# Side-chain swaps in a nanobody against 4-hydroxybenzoyl-CoA thioesterase

The target was a bacterial 4-hydroxybenzoyl-CoA thioesterase: MTQPVPALEAVQKILDPVFPGLMGVRLLTLEPERVIAELVVRPDLCTVGGILHGGAYMAFADTLGAVGTLINMPQGKRTTTTDSSTKFISGARVNSAVTGESIALHRGRTTMVWQTTIRSAEGKLCAVVTQTQLILEA

The starting nanobody, numbered sequentially like the target, was: EVQLVESGGGLVQPGRSLTLSCAASGFTISNFILGWYRQAPGKQRELVAAIINGLTYYADSVKGRFTISRDNAKNSIYLQMNSLRPEDTALYYCAALLPGLDNTPEYWGQGTQVTVSS

The predicted pose of the binder on its target:
């Protein structure tokens, strides 16, 4: 079976027409405790030096933490990022791909905390992001 | 026993409307990604509409004509289909989907036929 997982397909299609889709975020794994995605380092996501822009790392990770919260939070709620902290460790070269793995550190009633590790195709650690998602009434 | 049961299908003329309903029993829909799929004979099943909380997706072919909704109190999912066209003819399935591995539990209805013809 090579068909997409239906839940992953549905979430990807919800993302495609907005900012995560504009960036090219492609979901690979969608589980309650873990979200994995890929991002191709296009030239227009890079610094003038040809490596992935720090803001792109941030936006990529923000997407994963938000998706993780969306699939865990109760129906009728909404979520927003209230805090995000990024450690930038290494560059990712233009025209390569990076993989982000976001792991739930806390899945509470009112907050969820996600840690996203972003690695190059070779497995090199590029960034670590910790973010807090607030869960609000819709 | 877990069930999703669709209703509301039928034969209608082009330009008319139908409301499909999907009643869930044996589980609550509140934790699921909810979708309507359709399958015409000889074609692959396609996602027509999906909803997770208040976020929605619609296929380009139905955008502006179809509306997905949920009613958690009635444990039901709906698809309002307006301005129906012959190409909307298909067997329509509701689905309750959970994120996870390829073999994660997901629930499908048996389908309700919608036929749009003069």
């Amino acid at each position: 079976m090579t068909q997409p997982v239906p839940a992953l397909e549905a979430v990807q299609k919800i993302l495609d027409p907005v900012f995560p889709g504009l960036m090219g975020v492609r979901l690979l794994t969608l589980e309650p405790e873990r979200v994995i995605a890929e991002l191709v380092v296009r030239p227009d996501l890079c610094t003038v030096g040809g490596i992935l822009h720090g803001g792109a790392y941030m936006a990529f990770a923000d997407t994963l933490g938000a998706v993780g919260t969306l699939i865990n939070m109760p129906q009728g709620k909404r979520t927003t990022t209230t805090d995000s902290s990024t450690k930038f460790i290494s560059g990712a070269r233009v025209n390569s791909a990076v993989t982000g793995e976001s792991i739930a550190l806390h899945r509470g009633r009112t907050t969820m905390v996600w840690q996203t590790t972003i690695r190059s195709a070779e497995g090199k650690l590029c960034a670590v992001v910790t973010q807090t998602q607030l869960i609000l009434e819709a | 026993e877990v069930q999703l049961v669709e209703s509301g299908g039928g034969l209608v003329q082009p330009g008319r409307s139908l409301t499909l309903s999907c009643a869930a029993s044996g589980f609550t829909i509140s934790n699921f990604i909810l979708g309507w799929y359709r399958q015409a004979p000889g074609k692959q099943r396609e996602l027509v509409a999906a909803i997770i909380n208040g976020l929605t997706y619609y296929a380009d072919s139905v955008k502006g004509r179809f509306t997905i909704s949920r009613d958690n109190a009635k444990n039901s999912i709906y698809l309002q289909m307006n301005s129906l066209r012959p190409e909307d003819t298909a067997l329509y399935y509701c689905a309750a989907l959970l994120p996870g591995l390829d073999n994660t539990p997901e629930y499908w209805g048996q389908g309700t036929q919608v036929t749009v013809s003069s």

However plausible they look, the structures and binding effects described here were computed, not measured.

(1) Relative to the starting design, swapping leucine 101 to proline seemed to favor complex formation strongly in the predictions. Both residues lay against target Glu31 from the binder's CDR3 loop, so no new partner explained the gain. Proline restricts the backbone and may have held the loop in a suitable shape. This candidate became the parent, the best design so far and the basis for further swaps.

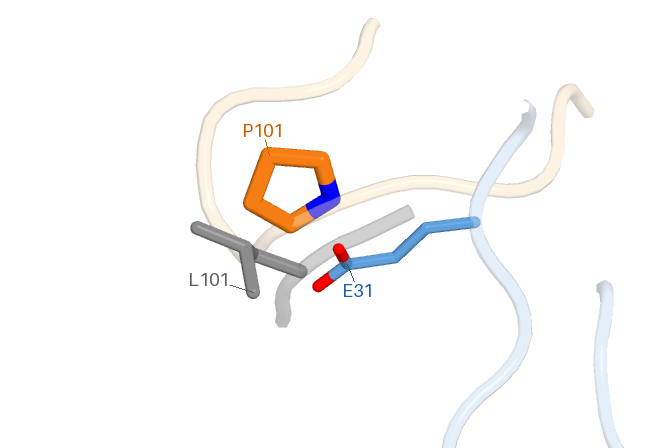
Leucine 101 to proline beside target Glu31, with the old side chain gray, the new one orange and the target blue. Dashes in these pictures mark polar contacts in a single prediction; a bond that most other predictions lack is treated as absent in the text.

(2) Isoleucine 52 to leucine in CDR2, with leucine 97 to tryptophan in CDR3, was predicted to leave the binder holding much less tightly. Ile52 had touched target Val11, Ile14 and Leu70, whereas leucine kept only Leu70. Trp97 retained target Pro6 and Ala7 and reached Ala10, while binder Tyr37 gained a hydrogen bond to target Glu9. Thinner packing or the bulky ring could have outweighed these additions, and the parent stayed.

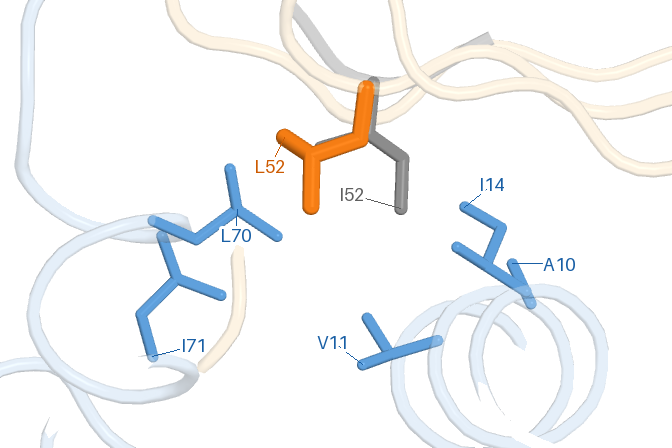
Isoleucine 52 to leucine among target Ala10, Val11, Ile14, Leu70 and Ile71.

(3) Threonine 104 to aspartate was flagged for a large drop in computed affinity. Neither version of this CDR3 residue held a steady contact with the target. Elsewhere, binder Asn53 gained a backbone hydrogen bond with target Gln75, and binder Asn103 met target Val5. The contacts did not explain the loss, and the candidate was set aside.

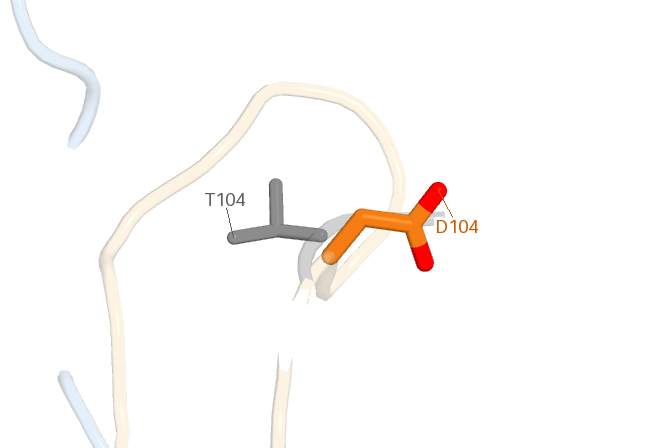
Threonine 104 to aspartate, with no target residue near enough to draw.

(4) Following glycine 100 to glutamine, modelled affinity turned out far lower. This CDR3 position kept its backbone hydrogen bond with target Leu30 and added contact with target Pro32, while binder Leu47 reached target Glu9. Glycine permits backbone angles that other residues find costly, so glutamine may have strained the loop. Glycine was retained.

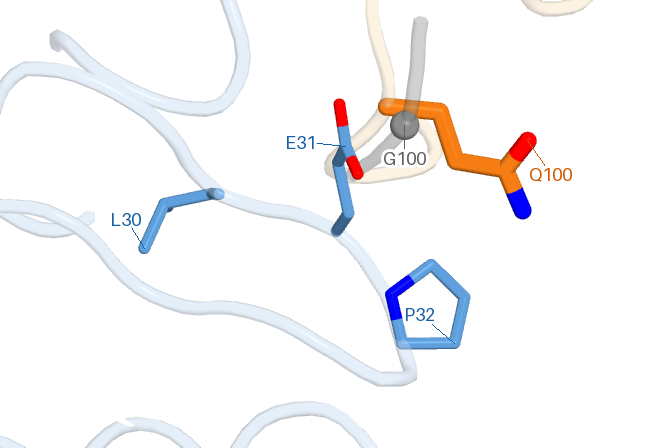
Glycine 100 to glutamine near target Leu30, Glu31 and Pro32.

(5) Leucine 98 to lysine with proline 105 to isoleucine, both in CDR3, was classed as affinity-enhancing in the predictions. Leu98 had only grazed target Ala7, and Pro105 and both replacements lacked steady target contacts. Binder Asn31 gained a hydrogen bond to the backbone of target Gln75 and binder Leu47 met target Glu9, although binder Gly100 lost its bond with target Leu30. The benefit was perhaps indirect, through loop shape, and could not be assigned to either swap. Both entered the new parent.

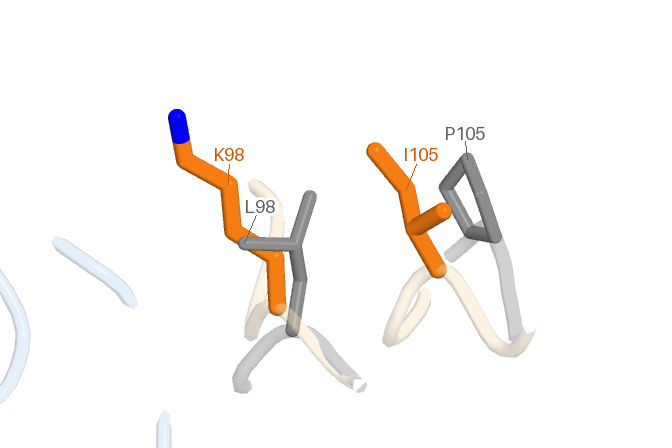
Leucine 98 to lysine and proline 105 to isoleucine, with no target residue within drawing range.

(6) The computed verdict on isoleucine 52 to leucine with asparagine 103 to lysine was essentially unchanged binding. Ile52 had rested against target Ile14, Leu70 and Ile71, while leucine only brushed Val11, Ile14 and Leu70. Position 103 in CDR3 had no lasting target contact either way. The lighter packing carried no evident cost in this pairing, but the parent stayed.

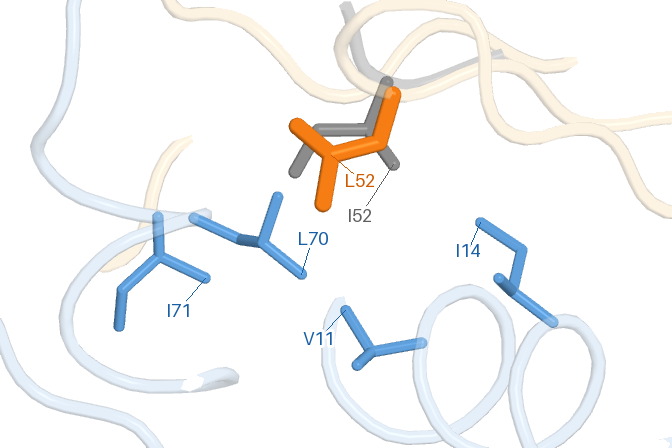
Isoleucine 52 to leucine beside target Val11, Ile14, Leu70 and Ile71.

(7) Relative to the parent, asparagine 53 to tryptophan with tyrosine 57 to glutamine seemed to strongly disfavor the modelled complex. In the parent's CDR2, Asn53 hydrogen-bonded to the backbone of target Pro74, Gly76 and Lys77, and Tyr57 leaned on target Lys13. The candidate could not be placed reliably, so its contacts were unknown. Tryptophan probably could not reproduce the small amide's bonds, though losing the tyrosine ring may also have mattered. Neither swap was kept.

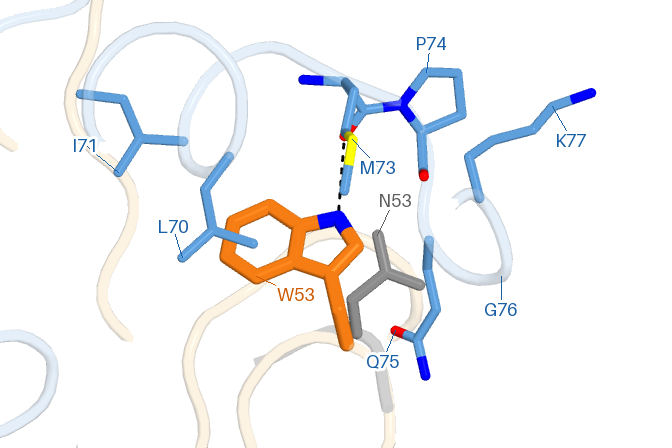
Asparagine 53 to tryptophan near target Leu70, Ile71 and Met73 through Lys77.

(8) Asparagine 53 to histidine with proline 99 to asparagine was expected to leave binding much looser. His53 bonded to the backbone of target Leu70 and Pro74, giving up Gly76 and Lys77. In CDR3, Pro99 had fitted against target Ala7, Leu30 and Ile71; asparagine kept only Leu30, adding a hydrogen bond to its backbone. Binder Asn31 also lost its bond to target Gln75. The new bonds apparently did not repay the lost bonds and nonpolar packing, and the parent stood.

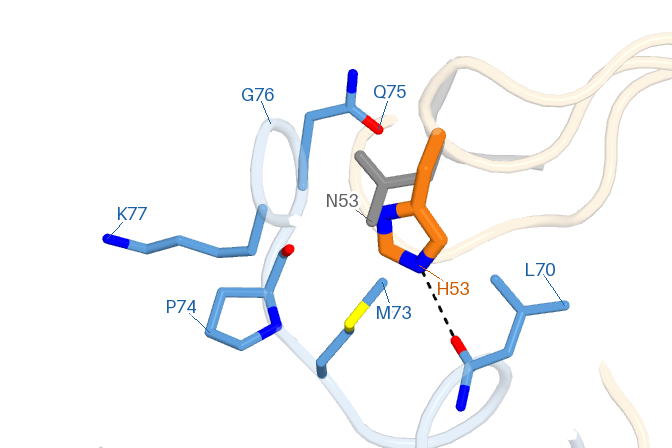
Asparagine 53 to histidine near target Leu70 and Met73 through Lys77.

(9) Isoleucine 52 to leucine, now alone, registered as roughly flat in predicted affinity. Packing against target Ile14, Leu70 and Ile71 again gave way to glancing contacts, and binder Asn72 replaced binder Arg70 as a hydrogen-bond partner of target Gln75. The patch seemed to accept either aliphatic shape. This cast suspicion on Trp97 in candidate 2, although that candidate had a different parent. Isoleucine stayed.

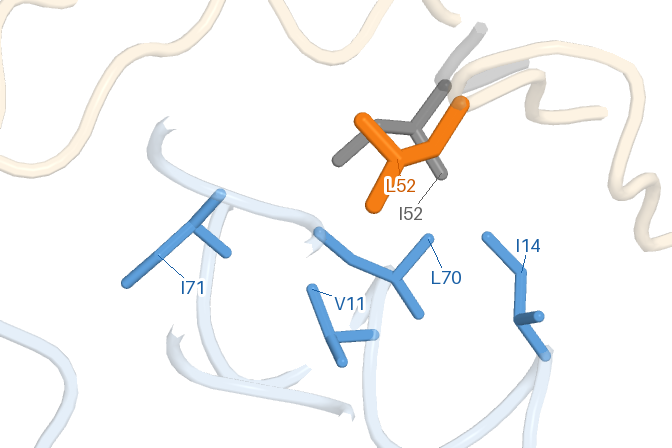
Isoleucine 52 to leucine with target Val11, Ile14, Leu70 and Ile71.

(10) After leucine 97 to glutamate and proline 101 to valine, computed affinity came out far lower. Leu97 had covered target Pro6 and Ala7, and Pro101 had lightly touched target Glu31 and Pro32. No dependable arrangement emerged for the new complex. Placing a charge against a nonpolar surface, or freeing the loop from proline's restraint, could have been responsible. Both swaps were dropped.

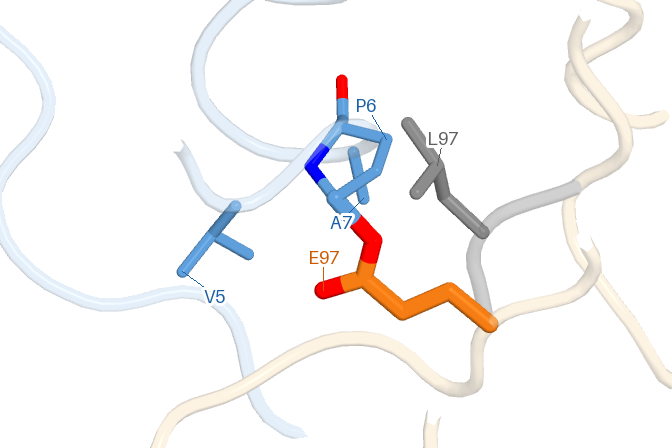
Leucine 97 to glutamate beside target Val5, Pro6 and Ala7.

(11) Asparagine 103 to lysine alone was classed as about neutral for predicted affinity. Neither side chain engaged the target consistently, which fitted the tolerance for an added positive charge and agreed with candidate 6. The parent was unchanged.

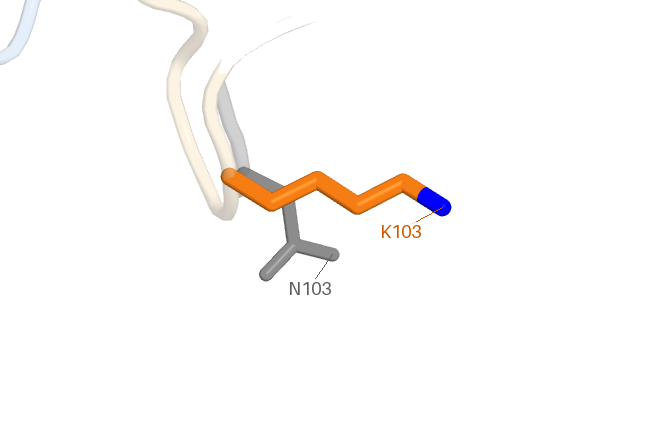
Asparagine 103 to lysine, with no target residue close enough to show.

(12) The verdict on isoleucine 33 to leucine was reduced binding in the model. This CDR1 side chain moved from target Ala7 to Ala10. Binder Asn53 gained a backbone hydrogen bond with target Gln75 but lost its bond to Pro74. Binder Asn31 lost its bond to target Gln75, and binder Leu47 left target Glu9. Moving one methyl branch may thus have disturbed the surrounding fit, and isoleucine was kept.

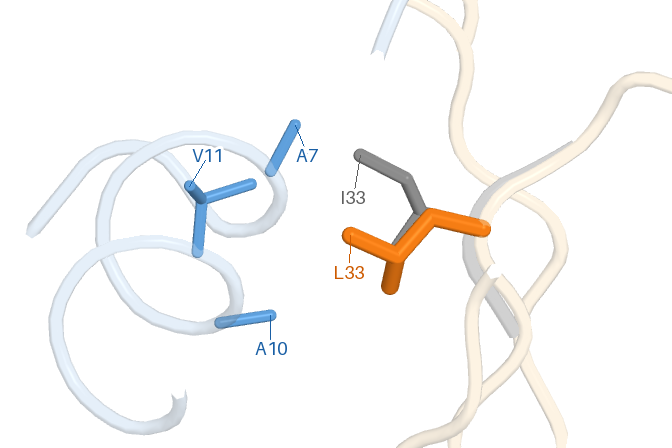
Isoleucine 33 to leucine near target Ala7, Ala10 and Val11.

(13) Relative to the parent, serine 30 to aspartate, asparagine 103 to lysine and threonine 104 to aspartate together seemed to favor the predicted complex. Binder position 30, in CDR1, still skimmed target Gln75, and position 103 still had no steady partner. Thr104 had grazed target Ala7, while aspartate lightly touched Val5, Ala7 and Leu30. These faint contacts did not explain the gain. Asp104 had fared badly alone in an earlier parent, so its effect may have depended on the residues around it. All three swaps were carried forward.

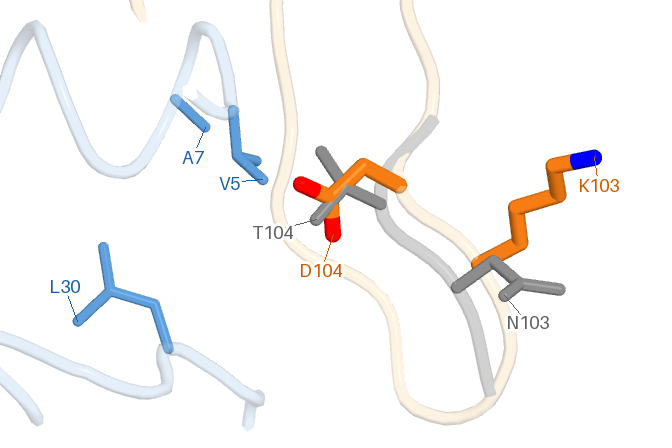
Threonine 104 to aspartate and asparagine 103 to lysine, with target Val5, Ala7 and Leu30.

(14) Aspartate 30 to threonine with proline 99 to tryptophan was predicted to leave the binder gripping much less tightly. Thr30 brushed target Gln75 as aspartate had. Trp99 kept target Ile71 but exchanged Ala7 and Leu30 for Glu31, Pro32 and Asn72. The binder shifted, gaining contacts through its Asn53 and Tyr57 while losing others through its Asn31, Ile33 and Leu47. The ring was probably too large for proline's niche, and the parent remained.

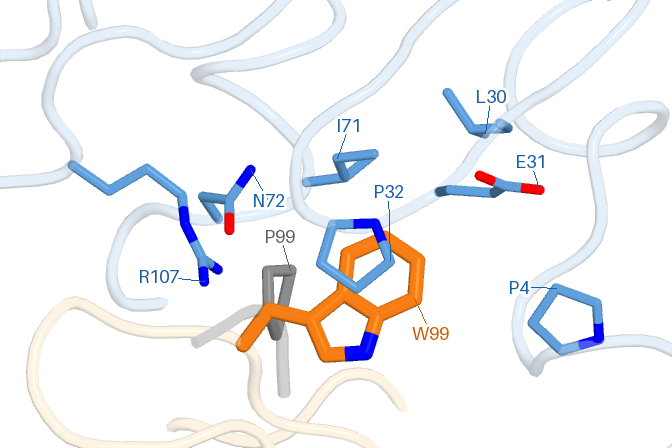
Proline 99 to tryptophan, with the old binder laid onto the new pose, near target residues including Leu30, Glu31, Pro32, Ile71 and Asn72.

(15) Proline 99 to methionine was flagged for a steep fall in modelled affinity. Methionine touched the same target residues, Ala7, Leu30 and Ile71, so the contacts offered no explanation. This single swap suggested that nonpolar character was insufficient and that proline's compact, rigid ring mattered. Proline stayed.

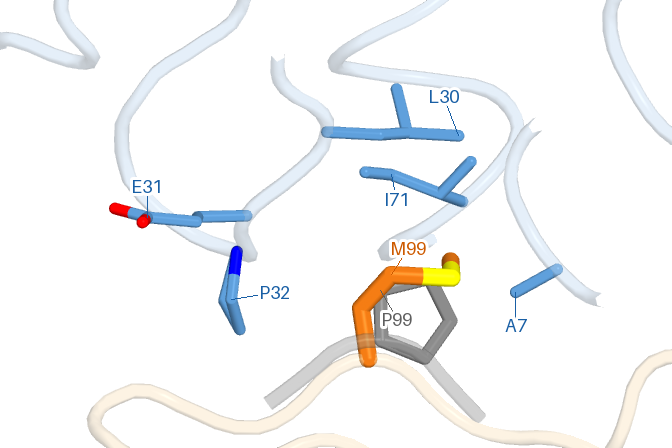
Proline 99 to methionine among target Ala7, Leu30, Glu31, Pro32 and Ile71.

(16) Following leucine 97 to phenylalanine, proline 99 to glycine and aspartate 104 to glycine, predicted affinity proved far lower. Phe97 kept target Pro6 and Ala7, but Gly99 merely skimmed target Leu30, Glu31 and Pro32, and Gly104 lost aspartate's faint contacts. Binder Asn53 lost its bond to target Lys77, and binder Pro101 left target Pro32. Two glycines may have slackened CDR3, though no swap was isolated. None was kept.

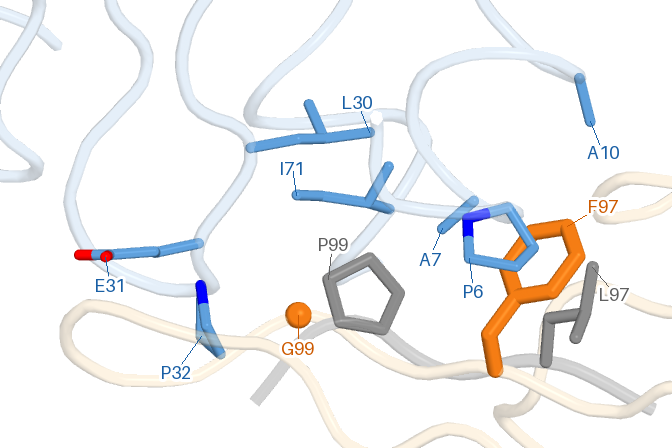
Proline 99 to glycine and leucine 97 to phenylalanine, near target residues including Pro6, Ala7, Leu30 and Ile71.

Candidate 13 was the best overall, with far better predicted binding than the start. It carried Asp30, Lys98, Pro101, Lys103, Asp104 and Ile105: EVQLVESGGGLVQPGRSLTLSCAASGFTIDNFILGWYRQAPGKQRELVAAIINGLTYYADSVKGRFTISRDNAKNSIYLQMNSLRPEDTALYYCAALKPGPDKDIEYWGQGTQVTVSS

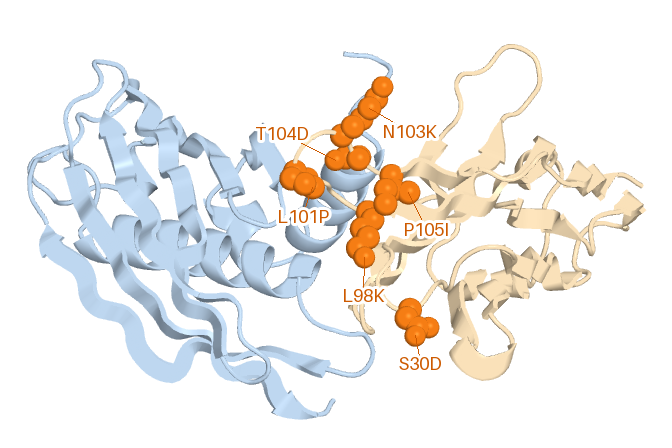
The whole final complex, with the target pale blue, the binder pale orange and the side chains that differ from the start as orange spheres.

The predictions favored a binder that covered the target's nonpolar helical surfaces and hydrogen-bonded to an adjoining loop. In the confidently modelled final interface, binder Ile33, Leu47, Leu97, Glu106 and Trp108 lay along target Pro6 to Ala10. Binder Ile52 and Leu55 covered target Ile14 and Leu70, with binder Tyr57 against target Lys13 and Ile14. The binder's small amides, Asn31 and Asn53, bonded to the target backbone from Pro74 to Lys77, and binder Arg70 bonded to target Gln75.

Among the binder residues tried, the predictions favored isoleucine at 33, asparagine at 53, leucine at 97 and a proline-glycine-proline run at 99 to 101, with Pro99 against target Ala7, Leu30 and Ile71. Leucine at 52 and lysine at 103 were tolerated, while aspartate at 104 appeared in an improved design only alongside other swaps. The predictions argued most directly against replacing Pro99 or Gly100 and, from combined swaps only, against rings at 53 and aromatic bulk or negative charge at 97.